Nanobody swaps against a DksA-type zinc finger protein

This site on the DksA-type zinc finger protein from Agarivorans poses a mixed chemical problem. Leucines lie among acidic side chains on a surface of helices and loops, so a binder has to cover nonpolar atoms while leaving carboxylates and exposed backbone with hydrogen-bond partners or access to water.

Target sequence: MEFRDYQLRLTQQLEQLKSEIISILTASEKTSLKLTADKLQSLTNEELIDQALKLQLSELTTQLKQLQRVDAALCQIDLGLYGLCSDCEEEIEIGRLENDPSTQRCQRCSDKHRMFKRRESFAL

Starting nanobody (VHH): EVQLVESGGGLVQPGRSLTLSCAASGFTFSKYFMGWYRQAPGKQRELVAAIGRRRTNYADSVKGRFTISRDNAKNSIYLQMNSLRPEDTALYYCAAGISPKSGMYWGQGTQVTVSS

Folding the sequences together gives this model.
């Protein structure tokens, strides 16, 4: 798969996340969050990522985690180092990247990360 | 704040060598992908070389002639440029790719001029 195809998919994910973040903030009854939404709407994608990650709002936890992964993947594409595991720097399996181009860990390192959640494994 | 400071540029004759240095501060250096870009007058900025913890990438036009390296103890990356050609003439920028943050950070650049 061409890196341009992954880049297009990542850009689409970024636009979706932007819309979701703005929608969540606009729906808030807090005036400060509505004003933040207006500010974010006028920003470039680069500026939006930087400002949104500073918000640290619990309502945005899922969106902000995904935004970090999308941003990292786009930077990695630009450097020509896309598809390397963040933990071990071995190649991430092609199937994992085709399923989710923002993937940051290979299968092995992903499994290790899950294993370290031993207390949560008691709920399996 | 992130700071990237390039040095080592200059005027050299074709076939000669230069080493560029970039000193970095304001982030956890060892976890970042780093790179060198260049921009010649009238052209778009282009990637020259990039480095992770050990993996590298090079533009085809510089493979075999340029070598990127990093020294985590000195928070620095280097670009060894051998067999320089007039078409390598450009403003060279150090860049940091960011896992936890948006975009690329850029230095101010160091000029490399290759002329007889």
């Amino acid at each position: 798969m061409e890196f341009r195809d992954y880049q297009l998919r990542l850009t689409q994910q970024l636009e979706q996340l932007k819309s979701e973040i703005i929608s969540i903030l606009t729906a808030s009854e807090k005036t400060s969050l509505k004003l933040t939404a207006d500010k974010l709407q006028s920003l470039t994608n680069e500026e939006l990522i930087d400002q949104a990650l500073k918000l640290q709002l619990s309502e945005l936890t899922t969106q902000l985690k995904q935004l970090q992964r999308v941003d990292a993947a786009l930077c990695q594409i630009d450097l020509g180092l896309y598809g390397l595991c963040s933990d071990c720097e071995e190649e991430i399996e092609i199937g994992r990247l085709e399923n989710d181009p923002s993937t940051q860990r290979c299968q092995r390192c992903s499994d290790k990360h899950r294993m370290f959640k031993r207390r949560e494994s008691f709920a399996l | 704040e992130v700071q990237l400071v390039e040095s080592g540029g200059g005027l050299v004759q074709p076939g000669r060598s230069l080493t560029l240095s970039c000193a970095a501060s304001g982030f956890t250096f060892s976890k970042y992908f780093m790179g060198w870009y260049r921009q010649a007058p009238g052209k778009q900025r282009e990637l020259v070389a990039a480095i992770g913890r050990r993996r590298t990438n090079y533009a085809d036009s510089v493979k075999g002639r340029f070598t990127i390296s990093r020294d985590n103890a000195k928070n620095s990356i280097y670009l060894q440029m051998n067999s320089l050609r007039p078409e390598d003439t450009a403003l060279y920028y150090c860049a940091a790719g960011i896992s936890p943050k948006s975009g690329m950070y850029w230095g101010q650049g160091t000029q490399v001029t290759v002329s007889s």

Every structure and outcome here is predicted by computer, and none is measured in an experiment. Numbering runs sequentially along each chain, not by an antibody scheme. Target residues are marked as such, and all others belong to the binder, whose binding loops are CDR1, CDR2 and CDR3. Each trial modifies the template, the best design so far.

1. Gly52Asn changes a CDR2 residue that grazes target Leu81 and Glu89, while Ser102Lys replaces a CDR3 serine hydrogen-bonded to the backbone of target Glu46. The pair scores far below the template. No reliable pose emerges, so crowding by either larger side chain is only a guess.

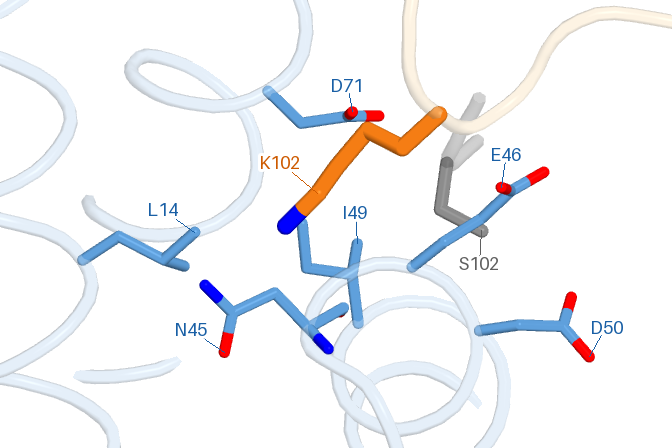
Ser102Lys is overlaid on the earlier pose near target Glu46 and Asp71, with the old side chain gray, the new one orange and target residues blue. Dashes in these pictures mark polar contacts in a single prediction; a bond that most other predictions lack is treated as absent in the text.

2. Gly52Tyr and Thr56Tyr put rings at two CDR2 positions that lightly touch target Leu81. Computed binding goes down sharply, and the binder cannot be placed with confidence. Position 52 may have little room, though neither swap is isolated.

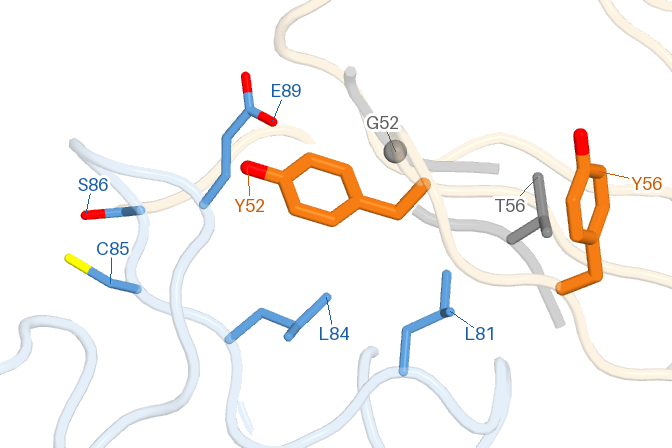
Gly52Tyr and Thr56Tyr appear with target Leu81, Leu84 and Glu89.

3. In CDR3, Pro100Leu replaces a proline that skims target Gln68, and Ser102Gly removes the serine bonded to target Glu46. The calculation favors this pair, which becomes the template. Leu100 packs against target Ser86, Gln104 and Arg105, and its backbone bonds to that glutamine. This new foothold probably outweighs the lost serine bond, and glycine may help the loop reach it.

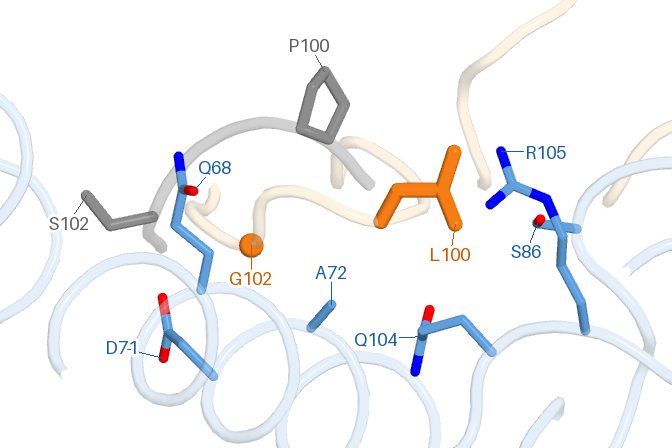
Pro100Leu and Ser102Gly appear near target Asp71, Ser86 and Gln104, with the old binder overlaid on the new pose.

4. Ile51Val, Arg54Val and Met104Ile span CDR2 and CDR3. Ile51 grazes target Leu81, Arg54 bonds to the backbone of target Cys88 and pairs with target Glu90, and Met104 covers target Cys75 and Leu79. The variant scores far below the template. Val54 loses both those arginine interactions, and Ile104 no longer covers the leucine, perhaps because it lacks methionine's reach.

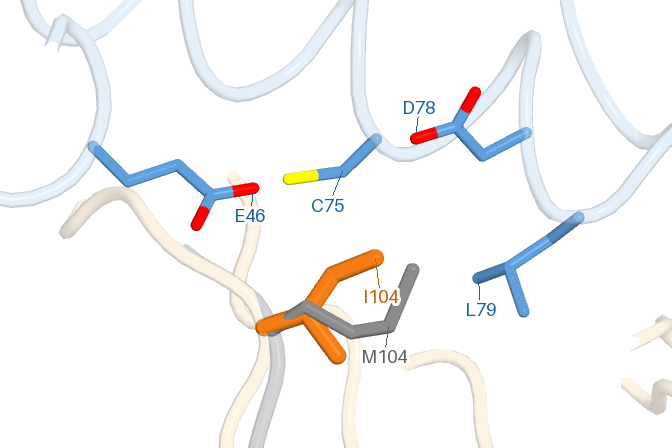
Met104Ile is shown with target Cys75 and Leu79.

5. Phe33Tyr adds a hydroxyl to the CDR1 ring lying against target Gln76 and Leu81, and Arg54Lys changes the partner of target Glu90. Computed binding is about unchanged, and the template stays. Tyr33 packs similarly, while Lys54 keeps only its backbone bond to target Glu89, suggesting that the salt bridge is dispensable.

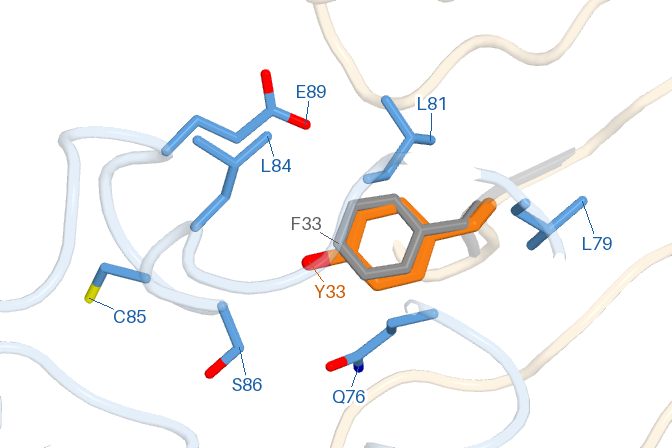
Phe33Tyr is shown with target Gln76, Leu79 and Leu81.

6. Arg53Lys and Arg54Tyr replace CDR2 arginines bonded to the target backbone from Ser86 to Cys88, while Lys101Leu changes a CDR3 residue brushing target Gln68 and Ala72. The calculation disfavors the set. Bonds to target Ser86 and Cys88 disappear along with the salt bridge, and the weaker positive charge may suit this acidic loop less well.

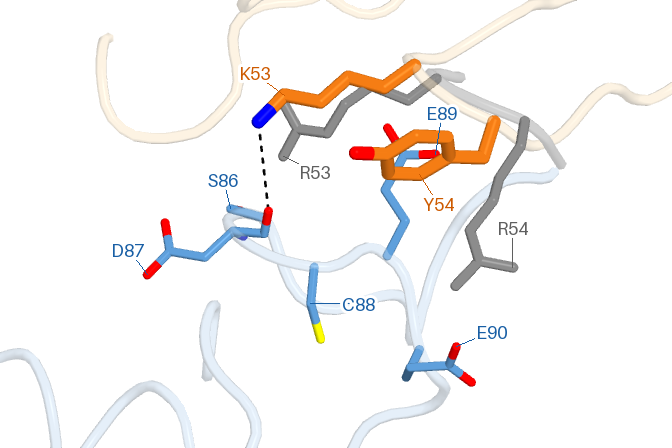
Arg53Lys and Arg54Tyr appear beside target Ser86 through Glu90.

7. Arg55Asn shortens a CDR2 residue that rests on target Leu84 and bonds through its backbone to target Glu89. Ser99Pro replaces a CDR3 serine loosely touching target Gln76, Ser86 and Gln104. Computed binding goes up, and both swaps are kept. Asn55 adds a hydrogen bond to target Glu89, Pro99 settles against target Ser86, and Phe33 reaches the glutamate too. The extra bond or a stiffer loop could explain the gain.

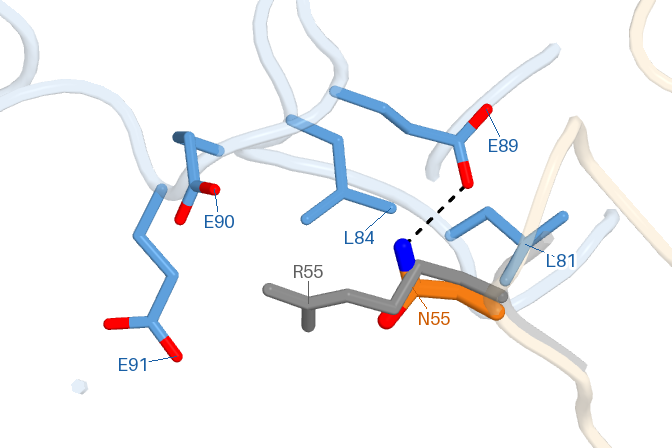
Arg55Asn is drawn with target Leu84 and Glu89.

8. Ala50Leu enlarges a CDR2 contact with target Leu79 and Leu81, Pro99Ile changes the contact with target Ser86, and Gly103Ala adds a methyl where CDR3 backbone bonds to target Asp71. The result scores far below the template and has no dependable pose. Crowding or an altered loop shape is plausible, but unresolved.

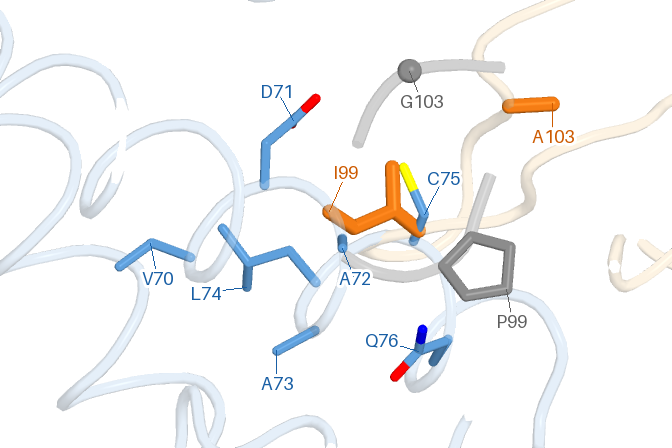
Pro99Ile and Gly103Ala are overlaid on the earlier pose near target Asp71, Cys75 and Gln76.

9. Phe33Tyr, at the ring touching target Gln76, Leu81 and Glu89, now accompanies Lys101Leu, near target Gln68 and Ala72. The variant scores about level with the template and is set aside. Tyr33 trades target Glu89 for target Leu79, and Leu101 remains peripheral, so both swaps seem tolerated.

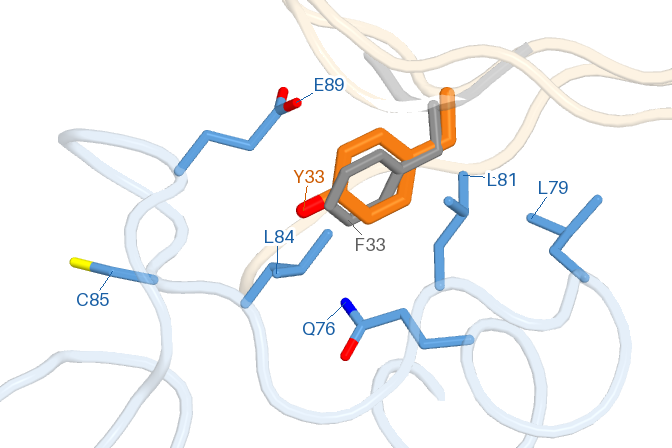
Phe33Tyr appears among target Gln76, Leu79, Leu81 and Glu89.

10. Arg53Lys changes a residue bonded to target Asp87 and Glu89, and Lys101Leu again replaces the lysine grazing target Gln68. The calculation shows no clear preference, so the template stands. Lys53 preserves both bonds. This points to Arg54Tyr as the likely liability in trial 6, although the template has since changed.

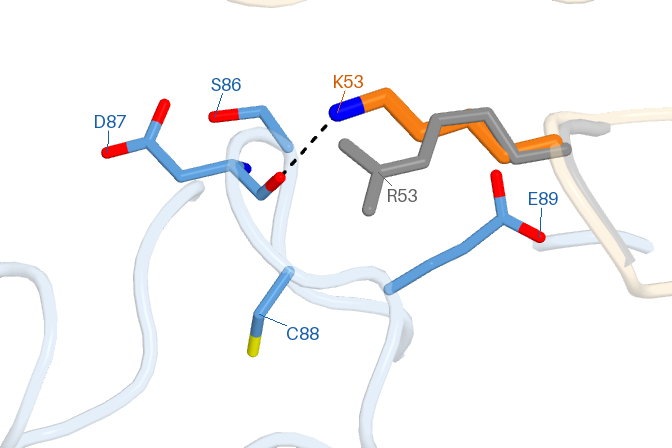
Arg53Lys is shown with target Asp87 and Glu89.

11. Ile51Val, beside target Leu81, joins Asn57Ser and Gly103Met. Asn57 in CDR2 bonds to the backbone of target Leu79 and lies against target Gly80, while Gly103 bonds to target Asp71. Computed binding goes down steeply. Ser57 retains those contacts, but Met103 gives up its bond and leans on target Leu79. Framework Tyr37 also loses its bond to target Asp78, suggesting that bulk at 103 shifts the interface.

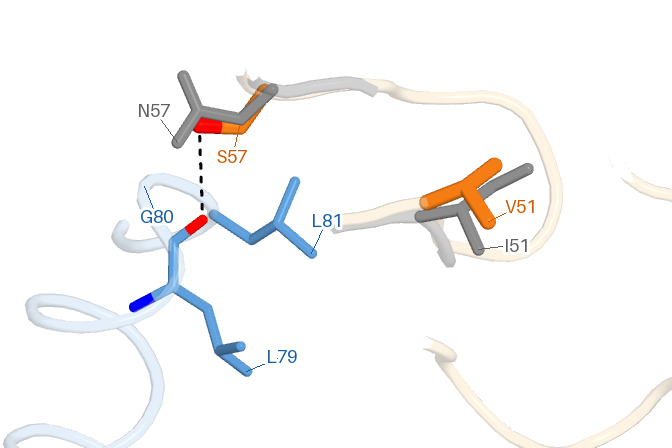
Asn57Ser and Ile51Val appear with target Leu79, Gly80 and Leu81.

12. Ile98Met, Leu100Tyr and Met104Asn all fall in CDR3. Ile98 skims target Ala72, Leu100 holds its patch around target Gln104, and Met104 covers target Cys75 and Leu79. The set scores below the template. Tyr100 gains hydrogen bonds to target Asp87 and Arg105, but short, polar Asn104 makes only faint contact. As in trial 4, lost nonpolar cover may be the cost.

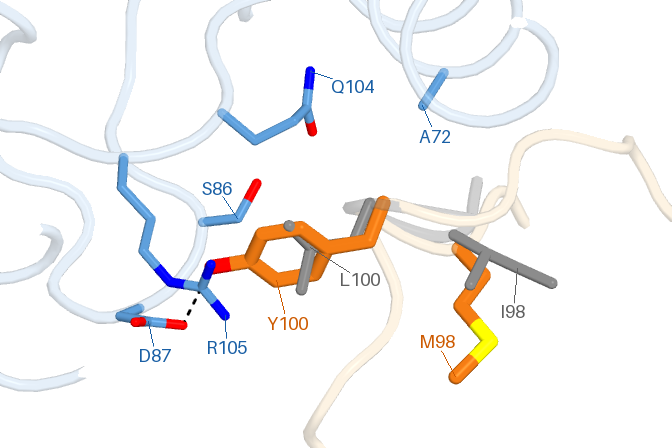
Leu100Tyr and Ile98Met are drawn with target Ala72, Asp87 and Arg105.

13. Arg54Phe and Asn55His alter two residues bonded to target Glu89, and Gly103Glu alters the partner of target Asp71. The calculation strongly disfavors them. His55 keeps the asparagine's contacts, Phe54 loses the links to target Cys88 and Glu90, and Glu103 exchanges its backbone bond for contact with target Glu46. A carboxylate among these acids is probably repelled.

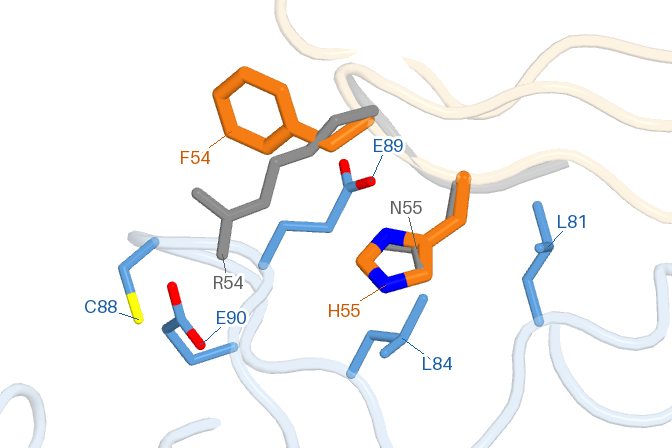
Asn55His and Arg54Phe appear with target Leu84, Glu89 and Glu90.

14. Ile51Phe enlarges the residue grazing target Leu81, and Gly102Leu adds a side chain close to target Gln68, Asp71 and Ala72. The pair scores far below the template, with no trustworthy pose. Together with trial 1, this hints that position 102 must stay small, though Phe51 may contribute.

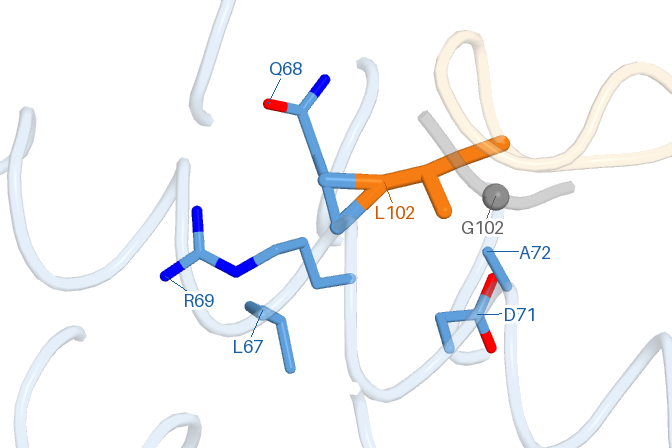
Gly102Leu is shown with target Gln68, Asp71 and Ala72.

15. Arg53Lys, Arg54Asn and Asn55Tyr replace three consecutive residues whose backbones bond to target Glu89. Computed binding goes far down. Tyr55 lies against target Leu81 and Leu84 but loses its bonds to the glutamate, and links to target Asp87, Cys88 and Glu90 also vanish. Added packing apparently cannot replace this polar network.

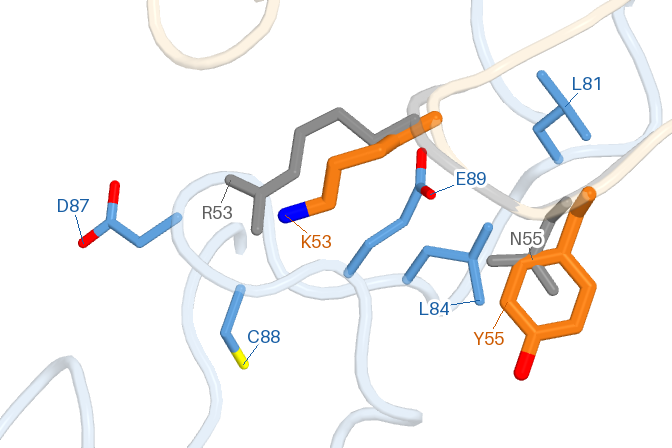
Asn55Tyr and Arg53Lys are drawn with target Leu84, Asp87 and Glu89.

16. Thr56Leu changes a light contact with target Leu81, Leu100Tyr the foothold at target Gln104, and Gly102Asp the glycine near target Asp71. The variant is heavily disfavored by the calculation, and its placement is uncertain. Since Tyr100 is accommodated in trial 12, the size and charge of Asp102 are likelier suspects.

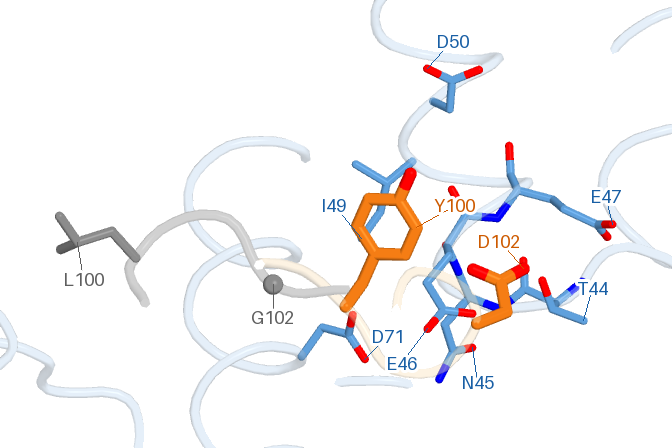
Leu100Tyr and Gly102Asp are overlaid on the earlier pose, with target Glu46, Asp50 and Asp71.

17. Gly52Ala adds a methyl near target Leu81 and Glu89. In CDR3, Gly97Ala changes a residue without steady target contact, and Ile98His one that skims target Ala72. The set scores above the template and replaces it. Ala52 packs against target Glu89, Ala97 brushes target Cys75 and Leu79, and His98 stays peripheral. Nearby, Pro99 trades packing on target Ser86 for a backbone bond to target Gln76, Phe33 regains target Leu79, and Lys101 meets target Gln68, while Arg54 releases target Cys88. The methyls may fill small gaps and steady the loops, but no swap can take sole credit.

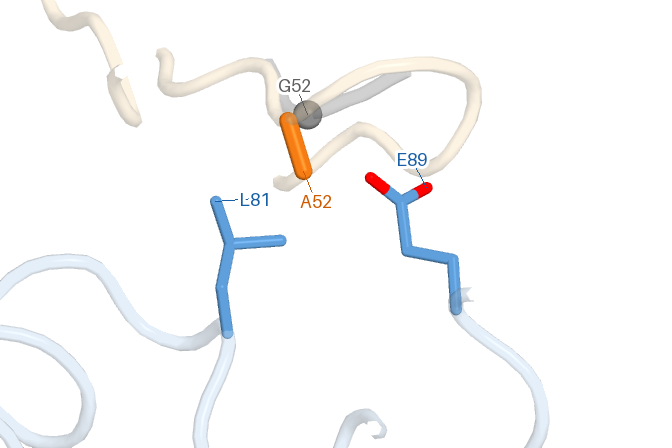
Gly52Ala appears with target Leu81 and Glu89.

18. Ala50Trp, Arg54Ser and Thr56Phe change CDR2 residues that respectively pack against target Leu79 and Leu81, pair with target Glu90, and graze target Leu81. Computed binding goes down markedly. Trp50 sits on target Leu81 and Leu84, the salt bridge goes, and Phe56 finds no steady contact. Phe33 loses target Gln76 and Leu79, and Tyr37 its bond to target Asp78, as if the indole wedges them away.

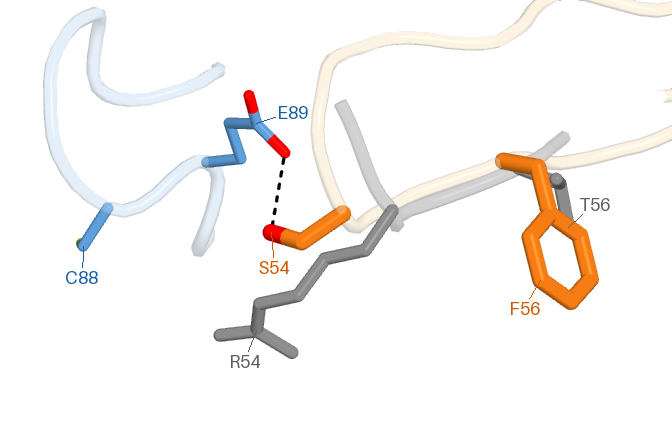
Arg54Ser and Thr56Phe appear with target Cys88 and Glu89, with the old binder overlaid on the new pose.

19. Ala50Trp, at the same leucine contact, now comes with Lys101Asn, which replaces the lysine resting on target Gln68. The pair scores far below the template. Asn101 leaves that glutamine, and although Trp50 bonds to the backbone of target Gly80, Phe33 and Tyr37 suffer the same losses as before. The repetition implicates tryptophan's bulk.

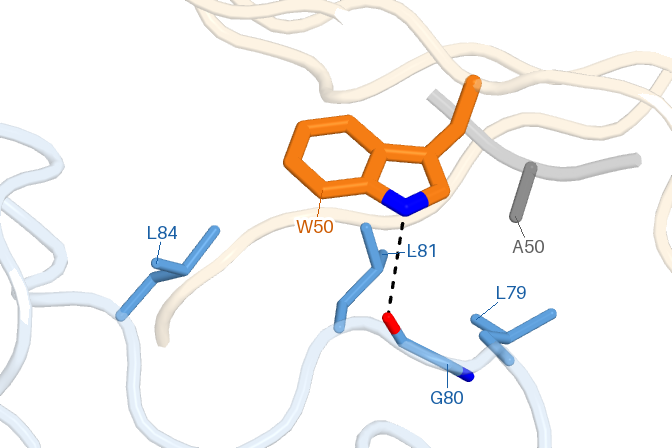
Ala50Trp is shown with target Leu79, Gly80, Leu81 and Leu84.

The best design comes from trial 17 and carries Gly52Ala, Arg55Asn, Gly97Ala, Ile98His, Ser99Pro, Pro100Leu and Ser102Gly. It scores far above the start, and its interface is predicted with confidence.

Final sequence: EVQLVESGGGLVQPGRSLTLSCAASGFTFSKYFMGWYRQAPGKQRELVAAIARRNTNYADSVKGRFTISRDNAKNSIYLQMNSLRPEDTALYYCAAAHPLKGGMYWGQGTQVTVSS

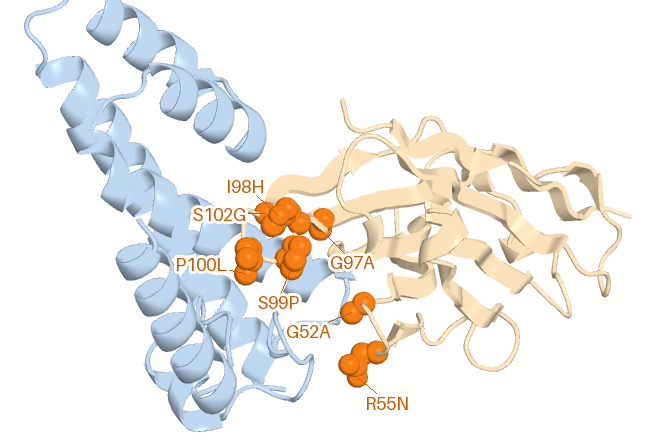
The whole final complex shows the target in pale blue and the binder in pale orange, with side chains that differ from the start as orange spheres.

The predictions favor a close-fitting nonpolar surface over target Leu79 and Leu81, built from Phe33, Tyr37, Leu47, a small Ala50 and a long, flexible Met104. Hydrogen bonds from Tyr37 and Asn57 border it. At the acidic loop, they favor backbone bonds from positions 53 to 55 to target Glu89, supported by Ala52, Asn55 and arginine or lysine at 53 and 54. In CDR3, the preferred combination includes Pro99, Leu100 reaching target Gln104, and glycines at 102 and 103 beside target Asp71.

Because the swaps come in groups, the cautions are inferences. The predictions argue against bulk at 50, anything beyond alanine at 52, replacing either of those glycines, shortening Met104, uncharged residues at 54, and trading the hydrogen bonds at 55 for aromatic packing.